The target is the H15 domain of histone H1.3 from Caenorhabditis elegans.

Target sequence: AHPPYINMVTAAINGLKERKGSSKIAILKYITKNYNVGDQIIKINARLRDTLNKGVVSKALVQSVGTGASGRFRVTE

Starting antibody Fv, numbered sequentially along each chain: VH: QVQLQQSGPRLVRPSQTLSLTCAISGDSITAKYVSWSWIRQSPSRGLEWLGRTHYSGTWKNYYAVSVKSRITVNPDTSRNQFTLQLNSVTPEDTALYYCARLVNGLDRLGLLDYWGQGTLVTVSS VL: QSALTQPASVSGSPGQSITISCTGTSSDVIRIFDVSWYQQHPDKAPKVLLYDDSTRPSGVSSRFSGSKSGNTASLTISGLQAEDQADYHCSSLLSLDRYVFGGGTKLTVL

In silico complex, binder last:
């Protein structure tokens, strides 16, 4: 069992403590290491992508922009 | 080094079944963290992923919505190969067909890292 | 209709830099993730240029770089050379049964 995906994402971002936010792959690796989410990586990734999209739309998350940087995610203040 | 070698007929009549084979060397069809895909390319639709087969204790198949009613991807562990069967073909199925390995693991997730040589299949009377 | 939109063609002169975009265009792809880029010369299978948005596999020139902003991924080719003339495809893994390519971009080196 695991918490809702948005809670795991929030924990990952807070745990990784990256100044410019966390990449999707960094969040994915954190979740697979720290939670019981199963072993179907493509399925976990699809749920993570959906959670990140919905989080940005709902403004629970902010996706950073920048020159030369991949889009990264932070928790909204 | 992984190599994918394709074979199969180049001409198929409408309403018949298109059948292609992809033989794998340098890797096992049951290899962990990969799956085995078919892709096609045509001037009108560009590159189009069709489906894949994946081993993780049992075989699971995943197919694109556009073809899922007509497609079967069959693994053959004894020959280390997989096949594409596409039923009820029309001229719209004329394309260059590729097999490719799709990475399923955390490293390189979603990469099609090895491709077959391609087989141009014409569907015509 | 593709969930990823690329320009149909781009051109540049030897020595210049060019950029090819790949944009998510629908509710299916609101944010672009897991972008790979492939180079395809005539009569050849596609070849990996970049994966995970910007990572180069061994053997790919540092002239090829990738970036991402919002729902658009970009491939930049610096120091353009004649052999860079090819088709370029972006792709993204969306789910267990959805792997999508952009429409492709024909690069002409003038």
């Amino acid at each position: 069992a695991h918490p809702p995906y948005i809670n795991m994402v929030t924990a990952a971002i807070n745990g990784l403590k990256e100044r410019k936010g966390s990449s999707k792959i960094a969040i994915l690796k954190y979740i697979t290491k720290n939670y019981n989410v199963g072993d179907q990586i493509i399925k976990i990734n699809a749920r993570l992508r959906d959670t990140l999209n919905k989080g940005v739309v709902s403004k629970a998350l902010v996706q950073s922009v920048g020159t030369g940087a991949s889009g990264r995610f932070r928790v909204t203040e | 080094q992984v190599q994918l070698q394709q074979s199969g007929p180049r001409l198929v009549r409408p309403s018949q079944t298109l059948s292609l084979t992809c033989a794998i060397s340098g890797d096992s069809i049951t290899a962990k963290y990969v799956s085995w895909s078919w892709i096609r390319q045509s001037p009108s639709r560009g590159l189009e992923w069709l489906g894949r087969t994946h081993y993780s204790g049992t075989w699971k198949n995943y197919y694109a919505v556009s073809v899922k009613s007509r497609i079967t991807v069959n693994p053959d562990t004894s020959r280390n190969q997989f096949t594409l069967q596409l039923n009820s073909v029309t001229p719209e199925d004329t394309a260059l067909y590729y097999c490719a390995r799709l990475v399923n693991g955390l490293d390189r997730l979603g990469l099609l890292d090895y491709w077959g040589q391609g087989t141009l299949v014409t569907v015509s009377s | 209709q593709s969930a990823l939109t690329q320009p149909a063609s781009v051109s540049g002169s030897p020595g210049q830099s060019i950029t090819i975009s790949c944009t998510g265009t629908s509710s299916d792809v609101i944010r672009i993730f897991d972008v790979s880029w492939y180079q395809q010369h005539p009569d050849k299978a596609p070849k990996v240029l970049l994966y995970d948005d910007s990572t180069r596999p061994s053997g790919v020139s540092s002239r090829f770089s990738g970036s991402k902003s919002g729902n658009t991924a970009s491939l930049t080719i610096s120091g353009l050379q004649a052999e860079d003339q090819a088709d370029y495809h972006c792709s993204s893994l969306l789910s267990l049964d959805r792997y999508v390519f952009g429409g492709g971009t024909k690069l002409t080196v003038l």

All structures and effects described here come from computational prediction, not measurement.

## Variant 1: VH 104 and 110, VL 31

With VH N104D + VH G110N + VL R31D, the complex is predicted to form far less readily than with the starting design, which remains the template. In CDR-H3, VH D104 trades the asparagine's contact with target I42 for hydrogen bonds to target N45 and a salt bridge to R49. VH N110 grazes that arginine, where glycine had no steady contact. In CDR-L1, VL D31 loses the hydrogen bonds to target N53 and Q63, though it still rests against Q63.

The pose shifts, and VH L106 and L109 both leave target I41. The new polar contacts may not repay this lost hydrophobic packing, but no single substitution can be blamed.

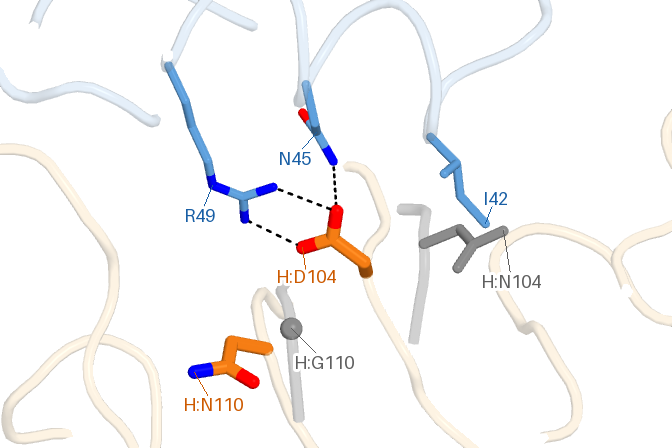
VH N104D + VH G110N near target I42, N45 and R49, with the old binder laid onto the new pose, old side chains in gray, new ones in orange and target residues in blue. Only one of the repeated predictions is pictured each time, with dashes for its possible hydrogen bonds; the discussion ignores those that don't recur across predictions.

## Variant 2: VL 31 and 96

In the predictions, VL R31E + VL L96N appears to boost binding, and this variant becomes the template. VL E31 keeps a hydrogen bond to target Q63, gives up N53, and gains a hydrogen bond to the G71 backbone and contact with F73. In CDR-L3, VL N96 holds on to target I42 but loses K43. Removing an arginine may suit a target surface rich in positive charge, although the two substitutions are not tested separately.

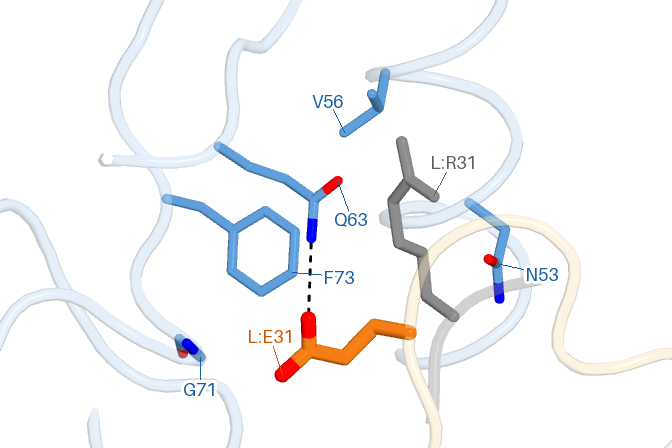
VL R31E with target N53, V56, Q63, G71 and F73.

## Variant 3: VL 29

In the VL V29H variant, modelled recognition of the target is slightly better, and the substitution is carried forward. The valine in CDR-L1 only brushes target N53, and the histidine has no lasting contact at all. Nearby, VL E31 gains a hydrogen bond to target N53, so the small benefit may be indirect, through the way the loop sits.

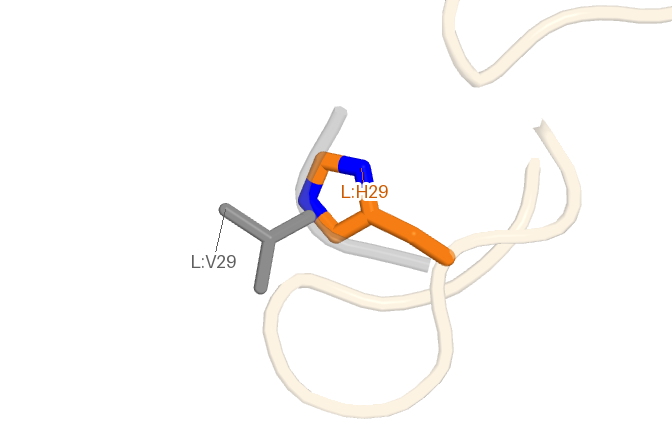
VL V29H, with the old binder laid onto the new pose and no target residue close enough to draw.

## Variant 4: VL 31 and 96

The predicted binding of VL E31D + VL N96L parallels that of the template, which is kept. The shorter VL D31 still hydrogen-bonds to target N53, now through backbone. VL L96 sits more firmly against target I42 than the asparagine does, while VL F33 loses its contact there. These small changes may offset each other.

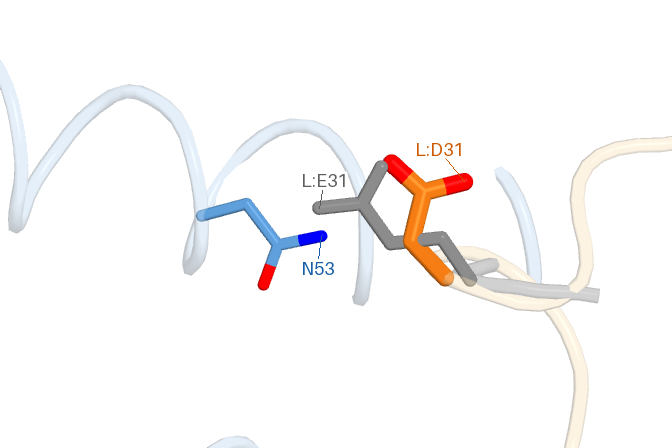
VL E31D beside target N53.

## Variant 5: VL 31 and 96

If the template takes VL E31S + VL N96L, the complex is expected to form about as readily, and the pair is not adopted. VL S31 also switches to a backbone hydrogen bond with target N53, and VL 96 only skims target I42 as either residue. VL S54 picks up target A69 and S70, while VL F33 loses target I42 and A46. A negative charge at VL 31 seems dispensable.

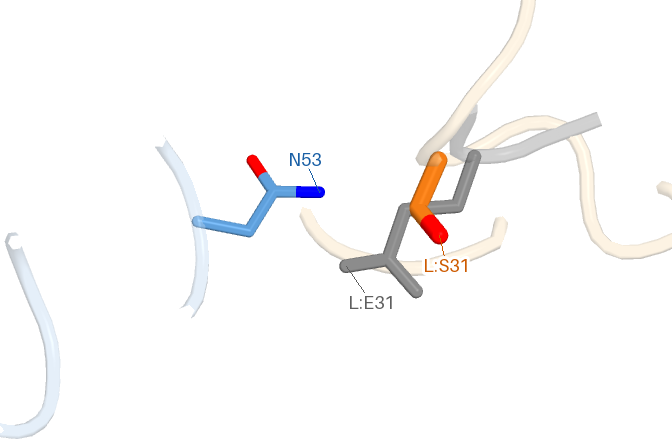
VL E31S beside target N53.

## Variant 6: VL 31 and 32

As computed, VL E31L + VL I32F appears to be neutral, leaving the template unchanged. Leucine gives up the hydrogen bond to target N53 and only lightly meets R49 and N53. VL F32 covers target A46 and D50 just as isoleucine does, while VL F33 loses target A46. The larger ring finds no new partner, and the hydrogen bond seems to matter little.

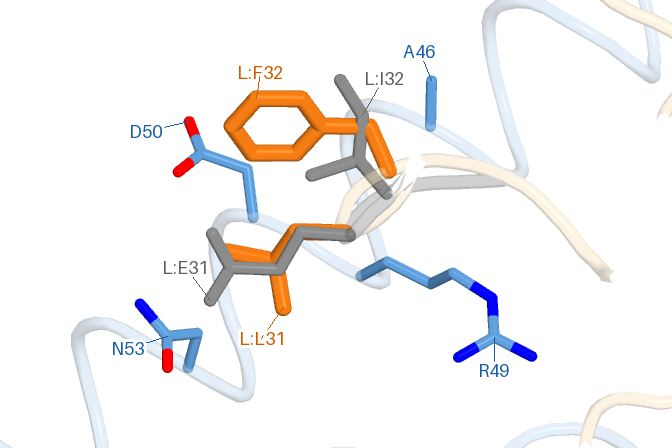
VL E31L + VL I32F with target A46, R49, D50 and N53.

## Variant 7: VH 106, VL 32 and 33

With VH L106I + VL I32L + VL F33Y, predicted recognition is slightly better, and all three enter the template. VH I106 lies against the same helical residues as leucine: target L28, K29, T32 and I41. VL L32 adds target R49 to its contacts with A46 and D50, and VL Y33 keeps the ring against target I42 and A46. VL E31 loses its hydrogen bond to target N53. These conservative substitutions may refine the fit, but the gain cannot be assigned to any one.

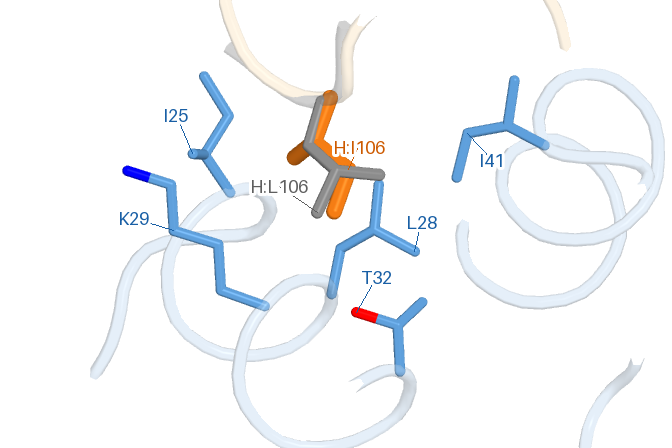
VH L106I among target I25, L28, K29, T32 and I41.

## Variant 8: VL 33

The VL Y33F variant roughly matches the template in modelled binding, so tyrosine stays. Either ring rests on target I42 and A46, and new contacts from CDR-L2 to target A69 and S70 bring no net gain. This isolated reversal suggests that the tyrosine hydroxyl contributes little.

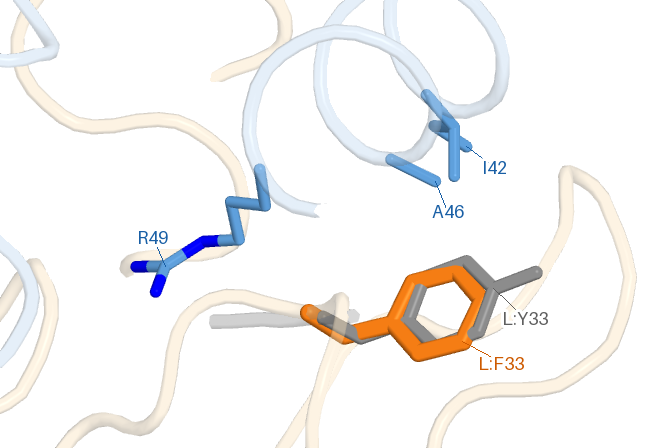
VL Y33F with target I42, A46 and R49.

## Variant 9: VL 34

If the binder takes VL D34S, the complex is predicted to form far less readily, and the substitution is dropped. The CDR-L1 aspartate makes salt bridges to target K24 and R49 and a hydrogen bond to N45. Serine offers only a hydrogen bond to R49. VL D52 also loses its salt bridges to the same basic pair, and VH I106 loses target I41. With just one residue changed, this points to the carboxylate as an anchor that also helps position other contacts.

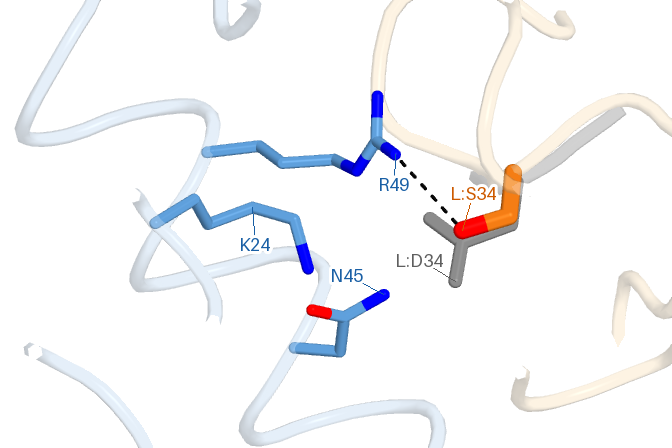
VL D34S with target K24, N45 and R49.

## Variant 10: VH 104, VL 32 and 33

VH N104F + VL L32S + VL Y33F appears neutral in the predictions, and the template stands. VH F104 lies against target I41 and I42, where asparagine scarcely reaches I41, but VH L109 loses target I42. The small VL S32 keeps target A46 and gives up R49 and D50, while VL F33 preserves the ring's contacts. Either the leucine at VL 32 is dispensable, or the added VH packing compensates for it.

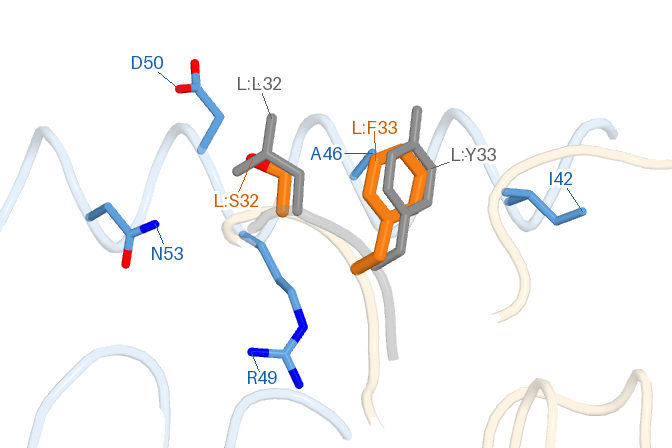
VL L32S + VL Y33F with target I42, A46, R49, D50 and N53.

## Variant 11: VL 31

In the VL E31S variant, computed recognition is intact but no better, so glutamate is retained. Both side chains make only glancing contact with target R49 and N53. Several packing contacts lapse elsewhere and VL D53 gains target A69, with no net effect. The result fits a peripheral role for VL 31.

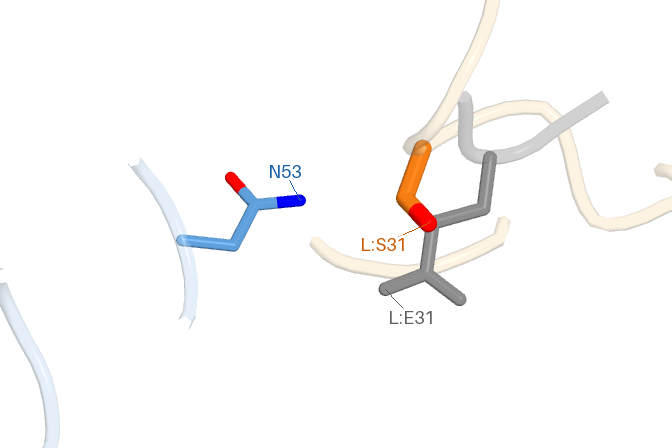
VL E31S near target N53.

## Variant 12: VL 34 and 96

The predicted binding of VL D34E + VL N96V falls far below that of the template, and neither substitution is kept. VL E34 retains the bonds to target K24 and N45 and touches I25, but loses the salt bridge to R49. VL V96 contacts target I42 and K43, where asparagine only grazes I42. The pose shifts, and VL L32 leaves target A46 and D50.

The valine's share is unknown. Read alongside VL D34S, however, the result suggests that length matters as well as charge: glutamate's extra methylene may keep it from bridging both basic residues.

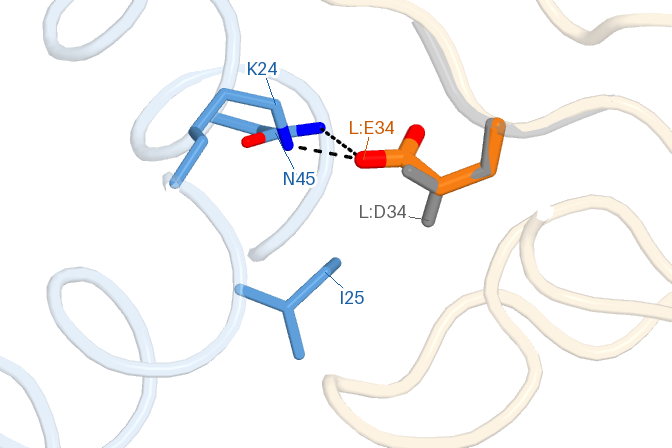
VL D34E with target K24, I25 and N45, the old binder laid onto the new pose.

## Variant 13: VL 32 and 33

With VL L32A + VL Y33N, the complex is expected to form far less readily, so the template is unchanged. VL A32 keeps only target A46, losing R49 and D50. VL N33 hardly reaches the target I42 and A46 surface that tyrosine covers, and new CDR-L2 hydrogen bonds to target S70 do not compensate. Since variant 10 tolerates a small residue at VL 32, losing the aromatic ring is the likelier cause, though it is not isolated.

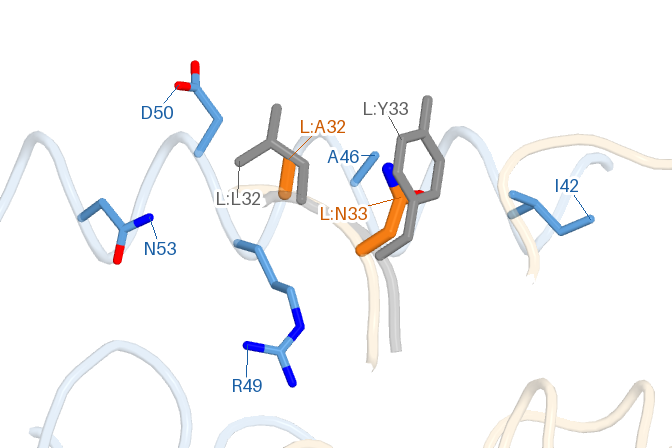
VL L32A + VL Y33N with target I42, A46, R49, D50 and N53.

## Variant 14: VH 104, 106 and 108

As modelled, VH N104Q + VH I106P + VH R108V appears to compromise binding and is set aside. VH 104 stays at the fringe of target I41, and VH 108 has no steady contact before or after. VH P106 keeps target L28 and K29 but loses T32 and I41, and VH L109 also leaves target I41. Proline's short reach and constrained backbone could explain the loss, although the other substitutions may contribute.

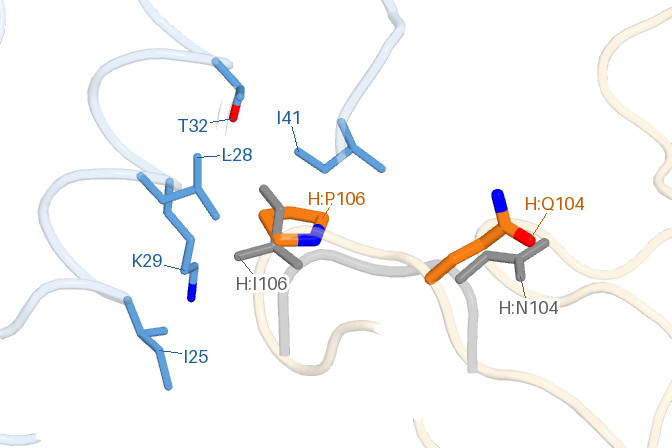
VH N104Q + VH I106P with target I25, L28, K29, T32 and I41.

## Variant 15: VL 30, 31 and 32

In the VL I30G + VL E31R + VL L32E variant, predicted recognition is far poorer, and the template is kept. VL G30 brushes target D50, where isoleucine has no steady contact, and VL R31 moves from the edge of target R49 and N53 onto A46. VL E32 leaves target A46 and hydrogen-bonds to N53 while staying against R49 and D50. VH I106, VH L109 and VL Y33 each lose packing. An acid beside target D50, a restored arginine and a more flexible loop are all plausible causes that this variant cannot separate.

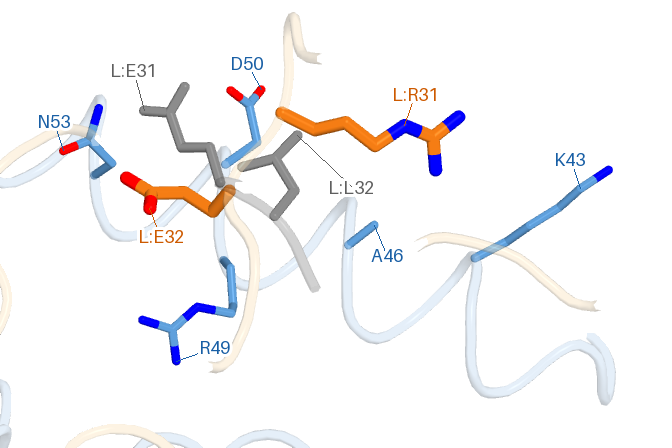
VL E31R + VL L32E with target K43, A46, R49, D50 and N53.

## The resulting design and what the target favors

The best design is variant 7, which carries VH L106I + VL V29H + VL R31E + VL I32L + VL F33Y + VL L96N. It ranks far above the start in predicted binding, and its interface is modelled with confidence.

Final sequence: VH: QVQLQQSGPRLVRPSQTLSLTCAISGDSITAKYVSWSWIRQSPSRGLEWLGRTHYSGTWKNYYAVSVKSRITVNPDTSRNQFTLQLNSVTPEDTALYYCARLVNGIDRLGLLDYWGQGTLVTVSS VL: QSALTQPASVSGSPGQSITISCTGTSSDHIELYDVSWYQQHPDKAPKVLLYDDSTRPSGVSSRFSGSKSGNTASLTISGLQAEDQADYHCSSLLSNDRYVFGGGTKLTVL

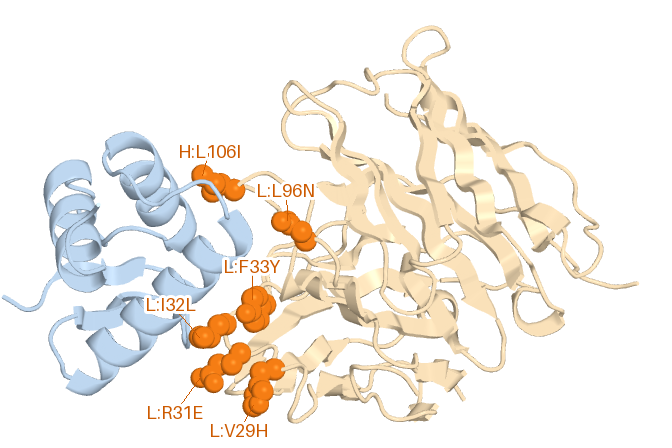
The whole final complex, with the target in pale blue, the binder in pale orange and side chains that differ from the start as orange spheres.

The predictions favor acidic side chains facing target K24 and R49. Aspartate at VL 34 is the best-supported requirement, with VL D52 and D53 adding salt bridges. They also favor hydrophobic cover on the target's helices: isoleucine or leucine at VH 106 against target L28, K29, T32 and I41, and tyrosine or phenylalanine at VL 33 against target I42 and A46. VH L109 and VL L93 extend this cover, though neither is varied.

There is more freedom at VL 31, which accepts glutamate, aspartate, serine or leucine, and at VL 96, which accepts asparagine or leucine. VL 32 accommodates several uncharged residues. The clearest thing to avoid is replacing VL D34. On evidence from combined substitutions, the predictions also disfavor losing the ring at VL 33, proline at VH 106, arginine at VL 31 and an acid at VL 32 next to target D50.